# A nanobody against a MarR family regulator

The target was a MarR family DNA-binding transcriptional regulator from Actinomycetes, possibly a single domain of it.

Target sequence: MLDDRPFHAMRLVLREHGIRWQRALPDLTKPQYAVLAALAEATELEQNLLVEAAASTKATLADLLARLEAQGVVERRTEPRDRRRRFVSLTDKGREIYAAARPRADAVSETFLRELEPDDRRELTRLLSLMVDSRGR

Starting nanobody, numbered sequentially rather than by an antibody scheme: QVQLVESGGGLVQPGGSLRLSCAASGSGGVFWIMGWYRQAPGEQRESVASMGVLGSTSYADSVKGRFTISRDNAKNTVALQMNSLKPEDTAVYYCHALVWSPASERDYWGQGTQVTVSS

A model of the two together, with the target as the first chain:
């Protein structure tokens, strides 16, 4: 009973976050935004590394990348000597859209985080990371 | 600065069709949302349809299935195909854009174009 209270609270926070997200960023799902954010920090990334960043399955990631590519937001290349290795980068359009999206995404996050002191924000992230890492074994 | 110019309004019979167009001129940033609002006499301005920079759409319930928004991001134009028009659709239609730049985010409005649906 008490062990289920944290997951219920997380569900309520994420539901409200999703409502505000859809209002602020109707063109980008949270996984799509995470992919853009990861790519903005790099020249290009191998597609397999984006599965973790998007918190997605390989199949779901492939679908979202195909959509972003069709929209001219990302581009993909295959490694010439190993066709199983695919790399993803932002186009100029993708970088511009990410730049416009980032302050909107930050504002959604701040709506929830501003109620927390900085030490509590860091502790929250630490505790959640512990839970995620324990699954990776 | 951004300037929005509408065209395509007019008088049409019930059941008819019109196509509104809006062209943006000027340089201002990313056209995050483009769309259409309308205002009938004595009413508040209401959203009719909008489209995000990556193609997400939103429609007022009263126009779903009859109106279709489209957008050409290269030209920064937005269009509204209005089919099966009803007398209740009579209004001044305004083009709208939400434009983002690193310096600011601003709403821009056209001057409006009259649509009249009457026998």
């Amino acid at each position: 009973m008490l062990d289920d209270r944290p997951f219920h609270a997380m569900r309520l926070v994420l539901r409200e976050h999703g409502i505000r997200w859809q209002r602020a960023l109707p063109d980008l799902t949270k996984p799509q935004y995470a992919v853009l954010a990861a790519l903005a920090e790099a020249t290009e990334l191998e597609q397999n590394l984006l599965v973790e960043a998007a918190a997605s399955t390989k199949a779901t990631l492939a679908d979202l990348l195909a959509r972003l590519e069709a929209q001219g937001v990302v581009e993909r290349r295959t490694e010439p000597r190993d066709r199983r290795r695919r790399f993803v980068s932002l186009t100029d359009k993708g970088r511009e859209i990410y730049a416009a999206a980032r302050p909107r995404a930050d504002a959604v996050s701040e709506t929830f985080l501003r109620e927390l002191e900085p030490d509590d924000r860091r502790e929250l992230t630490r505790l959640l990371s512990l839970m995620v890492d324990s699954r990776g074994r | 600065q951004v300037q929005l110019v509408e065209s395509g309004g007019g008088l049409v019979q019930p059941g008819g069709s019109l196509r509104l167009s809006c062209a943006a001129s000027g340089s201002g940033g990313v056209f995050w949302i483009m769309g259409w609002y309308r205002q009938a006499p004595g009413e508040q301005r209401e959203s009719v349809a909008s489209m995000g920079v990556l193609g997400s759409t939103s429609y007022a319930d009263s126009v779903k299935g009859r109106f279709t928004i489209s957008r050409d991001n290269a030209k920064n134009t937005v269009a509204l195909q209005m089919n099966s028009l009803k007398p209740e659709d009579t209004a001044v239609y305004y083009c709208h854009a939400l434009v983002w730049s690193p310096a600011s985010e601003r709403d821009y409005w056209g001057q409006g174009t009259q649509v009249t649906v009457s026998s």

Nothing was measured at the bench; all structures and effects on binding were computed.

## Binder CDR2 and CDR3

The first mutant combined G52N and G55S, which made for a far worse predicted binder than the starting design. Binder G52 had grazed target D27, and the backbone of G55 had hydrogen-bonded to it. The mutant had no reliable pose, perhaps because CDR2 needed a glycine's compactness or flexibility at one of these sites. The starting design remained the incumbent, the best so far and the basis for the next mutant.

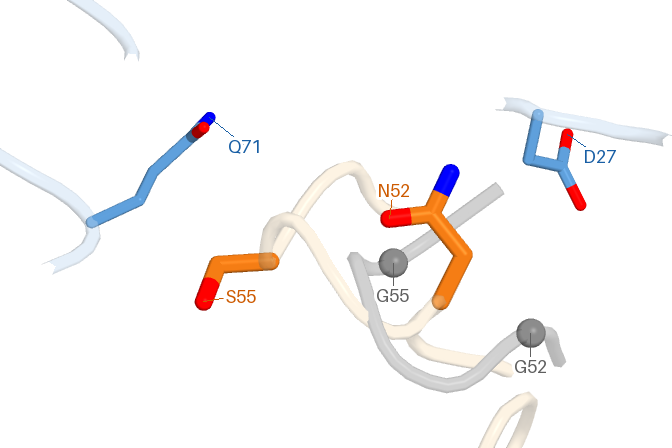
G52N and G55S near target D27 and Q71, with old side chains gray, new ones orange and target residues blue. The close-ups each come from a single predicted structure, whose polar contacts are dashed; the text follows the consensus of the predictions, so the two can differ.

G55F and E105D yielded a much tighter predicted binder, which became the incumbent. Binder F55 kept the backbone bond to target D27, and the shorter D105 kept the salt bridge to target R104. Binder W32 gained a hydrogen bond to the backbone of target A24, while binder L54 lost its packing on target L28 and its backbone bond to Q71. Neither replacement could be credited alone.

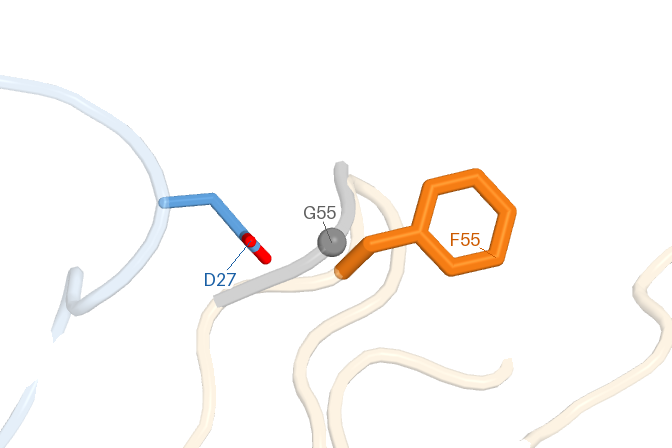
G55F beside target D27.

The incumbent was then altered by L98E and D105E, and its modelled grip loosened. Binder L98 had packed on target R104; now both glutamates formed salt bridges with that arginine, and E105 also packed against it. Two acids competing for one positive charge may not have repaid the cost of shedding their water. Both replacements were dropped.

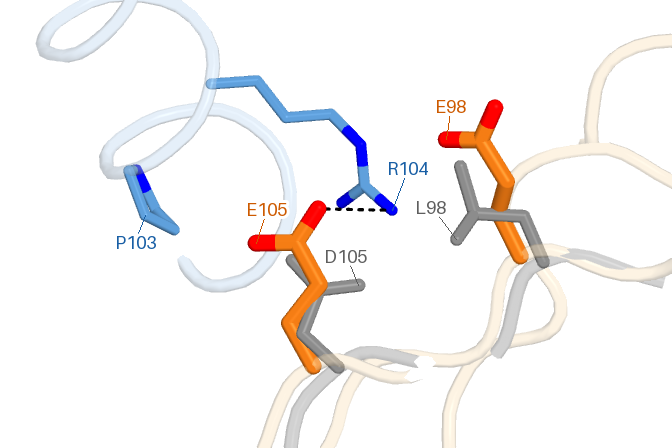
L98E and D105E near target P103 and R104.

With F55G and W100M, predicted affinity increased, and this mutant became the incumbent. The restored G55 still bonded to target D27 through its backbone. Binder W100 had rested on target A99 and A100, whereas the flexible M100 packed on R104. The pose shifted: binder V30 and W32 left target A100, and W32 traded its backbone partner A24 for P26 while gaining packing on P26 and L28. This reseating of the tryptophan may have explained the gain.

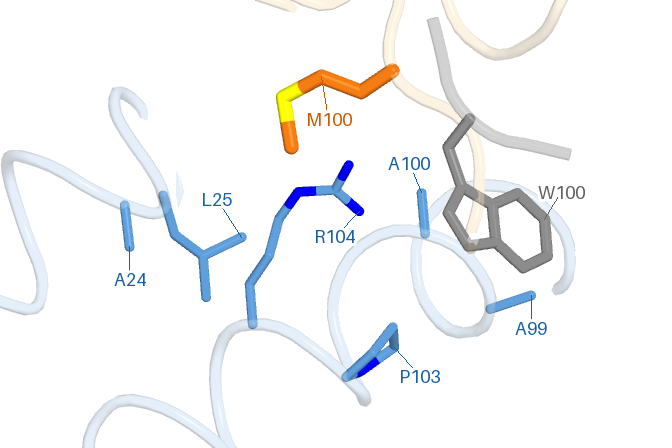
W100M among target A24, L25, A99, A100, P103 and R104.

D105G and D107F weakened the predicted interaction and were discarded. Binder G105 only brushed target R104, where aspartate had made a salt bridge, and binder position 107 had no lasting contact before or after. Losing the side chain at 105 was a plausible cause, though an indirect effect of F107 remained possible.

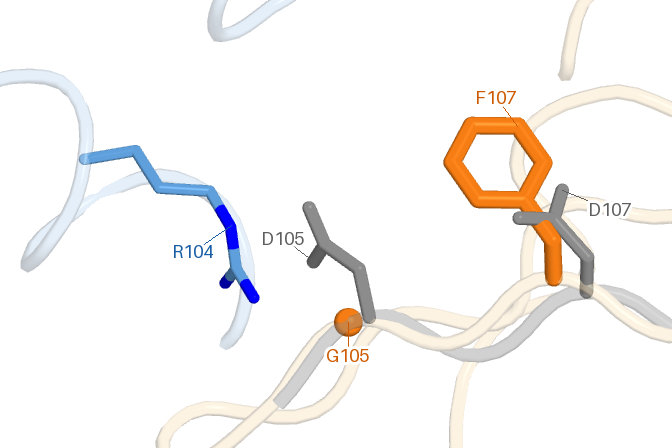
D105G and D107F with target R104.

## Binder CDR1 and CDR2

Under W32L and S104E, predicted binding was far worse, and the incumbent stood. Binder W32 had packed on target L25, P26, L28 and I97 and hydrogen-bonded to the P26 backbone, while the backbone of binder S104 had bonded to target R104. No dependable pose emerged. Leucine, smaller and lacking the indole NH, probably could not cover that hydrophobic patch.

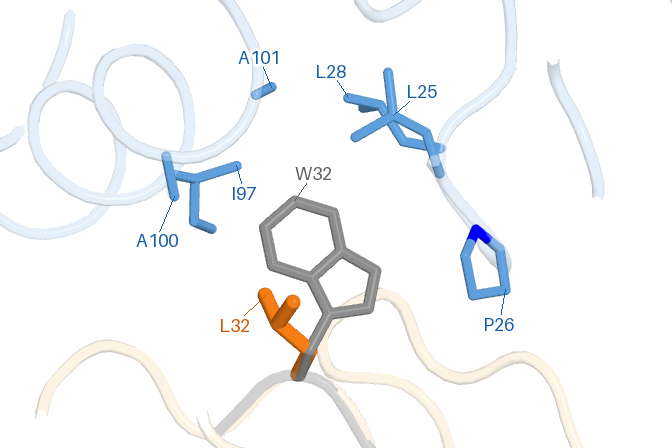
W32L, laid onto the incumbent's pose, among target L25, P26, L28 and I97.

I33N and L54N made for a much poorer predicted binder and were rejected. Binder I33 had packed on target P26, and L54 on D27, L28 and L68; neither asparagine held a steady contact. The pose moved, and the backbone bonds from binder residues 53 to 56 to target D27 vanished. Those bonds apparently depended on hydrophobic side chains holding the loops in place.

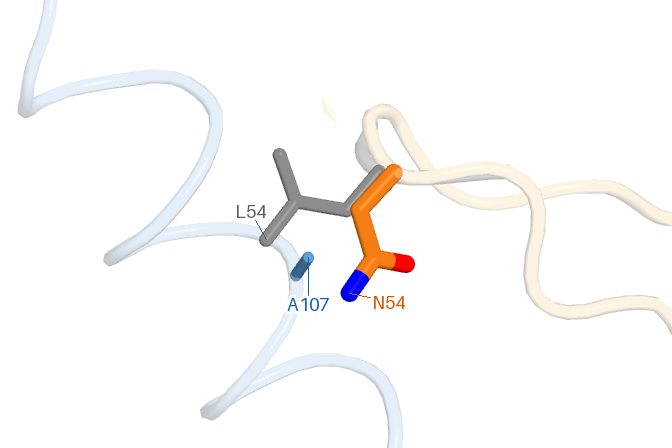
L54N near target A107, with the incumbent laid onto the mutant's pose.

V53T and G55T yielded a far looser binder in the model, so the incumbent stayed. Binder T53 kept valine's backbone bond to target D27 but lost its packing on I97, as might follow from swapping a methyl for a hydroxyl. Binder T55 packed on target Q71 and no longer bonded to D27, and binder L54 slipped off target L68. Branching at position 55 may have distorted the loop.

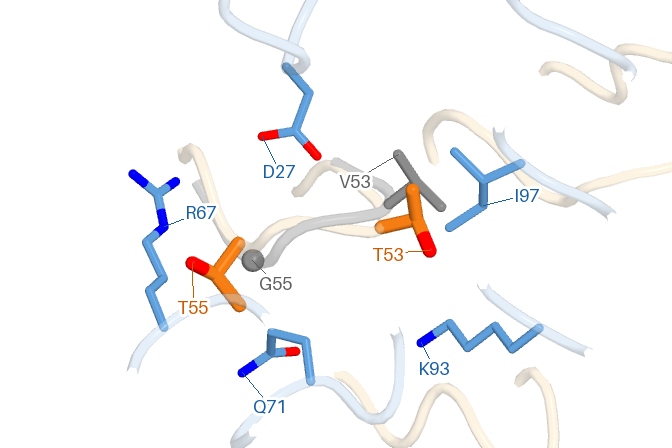
V53T and G55T near target D27, Q71 and I97.

W32L and S56R greatly loosened the predicted grip and were set aside. Besides removing the tryptophan from its hydrophobic patch, the pair replaced a serine that had packed on target D27 and bonded to it through both backbone and side chain. Arginine could in principle have paired with that aspartate, but no credible pose was found, and its effect was inseparable from that of W32L.

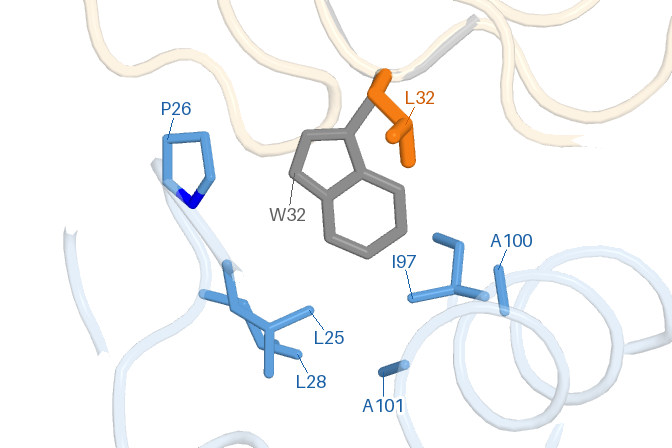
W32L, superimposed on the incumbent's pose, near target L25, P26, L28 and I97.

## Binder position 54

With L54P and D105S, expected affinity fell sharply, and neither was kept. Binder L54 had packed on target D27, L28 and L68 and made a backbone bond to D27, while D105 had paired with target R104. The mutant lacked a convincing pose. Proline, which has no backbone NH and restricts the chain, probably disrupted CDR2.

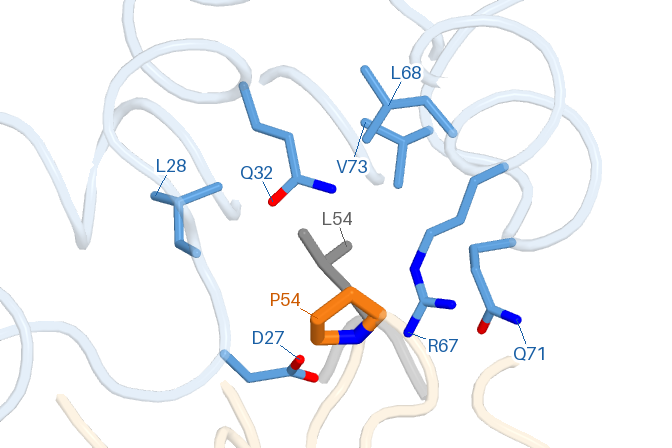
L54P, laid onto the incumbent's pose, near target D27, L28 and L68.

L54F and S101G greatly weakened the predicted interaction and were dropped. Binder F54 retained leucine's contacts and added target V73 and I97, while G101 preserved serine's backbone bond to target R104. The contacts did not explain the loss. The ring may have fitted with strain, or glycine may have slackened CDR3.

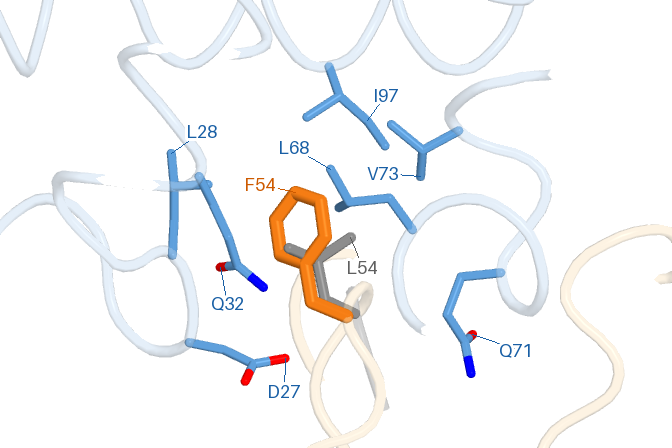
L54F among target D27, L28, L68, V73 and I97.

Under L54Y and D105S, modelled binding was far worse, leaving the incumbent in place. With the leucine gone from target L28 and L68, and the acid gone from beside target R104, no reliable pose remained. Tyrosine may have been too long and polar for the leucine's niche.

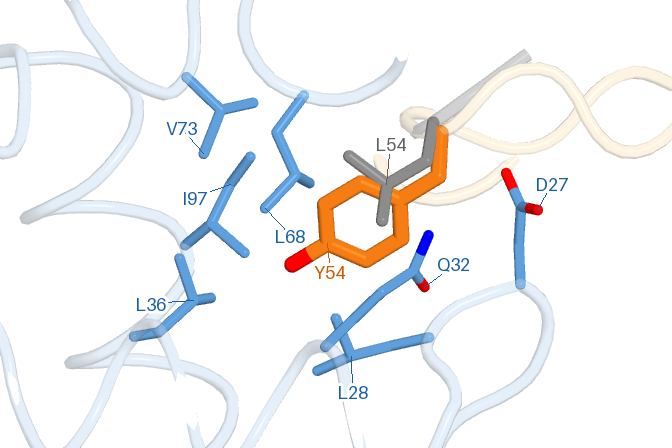
L54Y, laid onto the incumbent's pose, near target D27, L28, L68 and V73.

## Around the target loop and R104

S56Y and M100Y made for a worse predicted binder and were not retained. Binder Y56 kept its backbone bond and packing at target D27 but lost serine's side-chain hydrogen bond. Binder Y100 packed on target R104, as methionine had, and added a bond to the A24 backbone. Binder V30 regained target A100, while L54 lost target L68. The losses around CDR2 seemed to outweigh the additions.

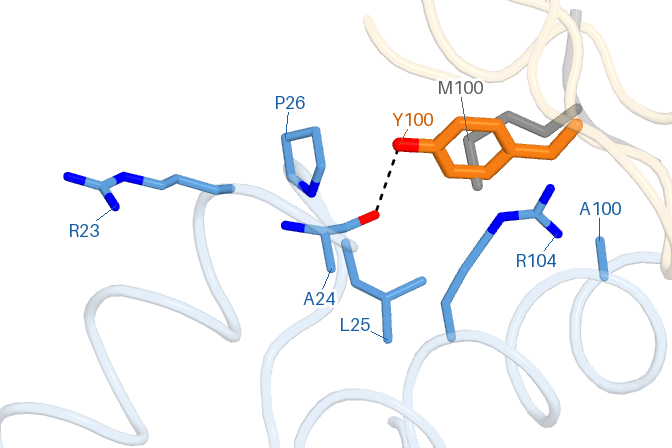
M100Y near target A24, A100 and R104.

G55W and M100V yielded a looser predicted binder, and the incumbent held. Binder W55 kept the backbone bond to target D27 and packed on Q71, which binder L54 now also touched and bonded to. Binder V100 packed on target A100 as well as R104. These added contacts left the decline unexplained.

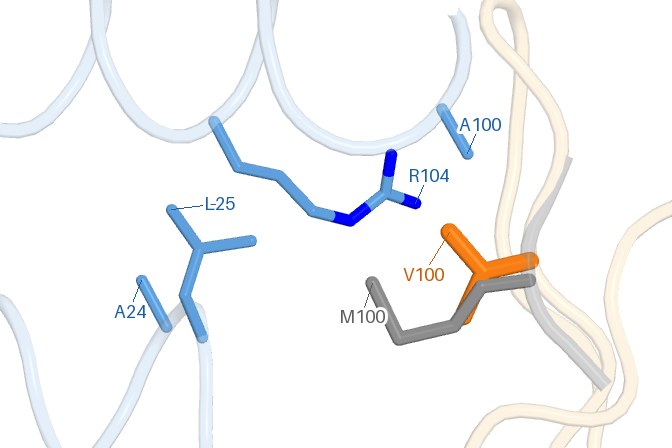
M100V beside target A100 and R104.

L54K and S56D loosened the computed grip severely and were rejected. Lysine brought a charge where leucine had packed on target L28 and L68, and aspartate put an acid where serine had bonded to the acidic target D27. Either mismatch could have accounted for the absence of a trustworthy pose.

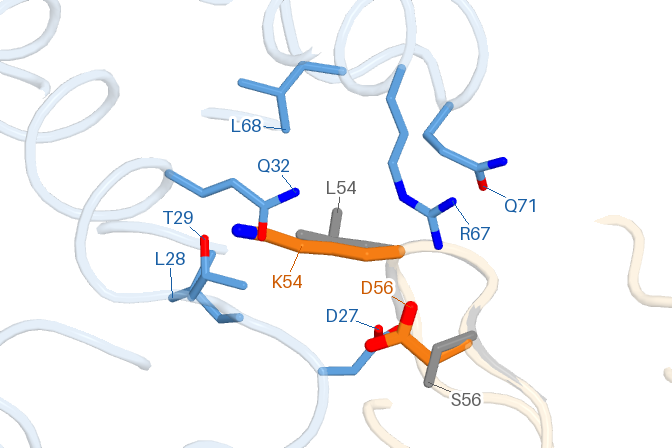
L54K and S56D, laid onto the incumbent's pose, near target D27, L28 and L68.

With A103G and D105S, predicted affinity stayed about the same, so the incumbent was retained. Binder position 103 made no steady contact either way, and S105 replaced the salt bridge to target R104 with a hydrogen bond. A neutral polar partner apparently sufficed, which pointed to position 54 as the likelier culprit in the earlier mutants containing D105S.

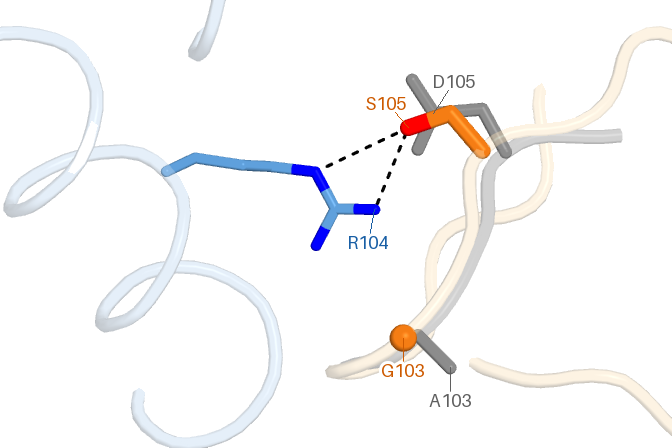
A103G and D105S with target R104.

W32L and S101A greatly weakened the predicted interaction and were discarded. Binder W32 had covered target L25, P26, L28 and I97, and the backbone of S101 had bonded to target R104; the mutant found no secure pose. Alanine could in principle have made that backbone bond, so suspicion again fell on W32L, although it was never tried alone.

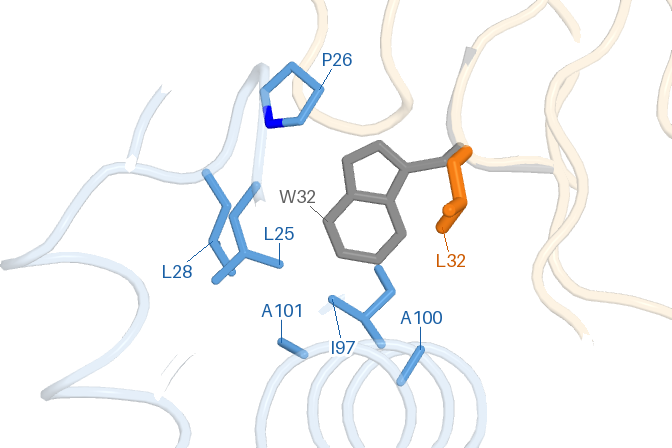
W32L, laid onto the incumbent's pose, among target L25, P26, L28 and I97.

## What the target asked of a binder

The best design was the fourth mutant, which differed from the start by W100M and E105D. It was predicted to bind far better than the start, with a confidently modelled interface.

Final sequence: QVQLVESGGGLVQPGGSLRLSCAASGSGGVFWIMGWYRQAPGEQRESVASMGVLGSTSYADSVKGRFTISRDNAKNTVALQMNSLKPEDTAVYYCHALVMSPASDRDYWGQGTQVTVSS

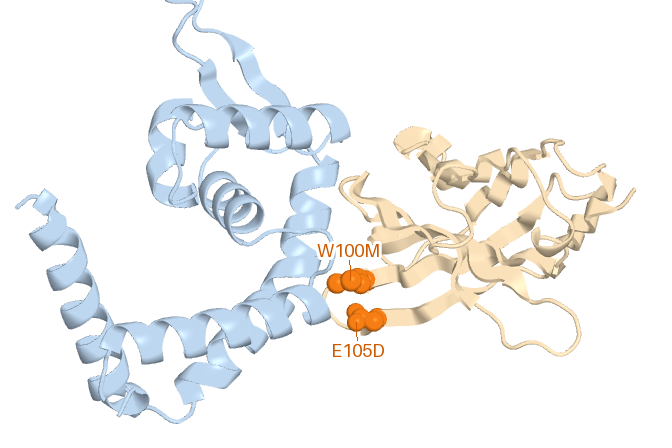
The final complex, with the target pale blue, the binder pale orange and side chains that differ from the start as orange spheres.

The predictions favored hydrophobic anchors around the target's L25 to L28 loop: tryptophan at binder position 32, leucine at 54, and nonpolar I33 and V53 against target P26 and I97. They also favored a CDR2 backbone able to hydrogen-bond to target D27 from positions 53 to 56, with a small hydroxyl side chain at 56. Glycine served at 55, though phenylalanine was tolerated in an earlier incumbent.

At target R104, the predictions favored methionine packing from binder position 100, backbone bonds from binder S101 and S104, and a short polar partner at 105, either aspartate or apparently serine.

Because replacements came in pairs, the cautions were inferences. The predictions argued against shrinking binder W32, putting polar, charged, aromatic or proline residues at 54, and crowding acids around target R104. Extra contacts alone did not guarantee better predicted binding.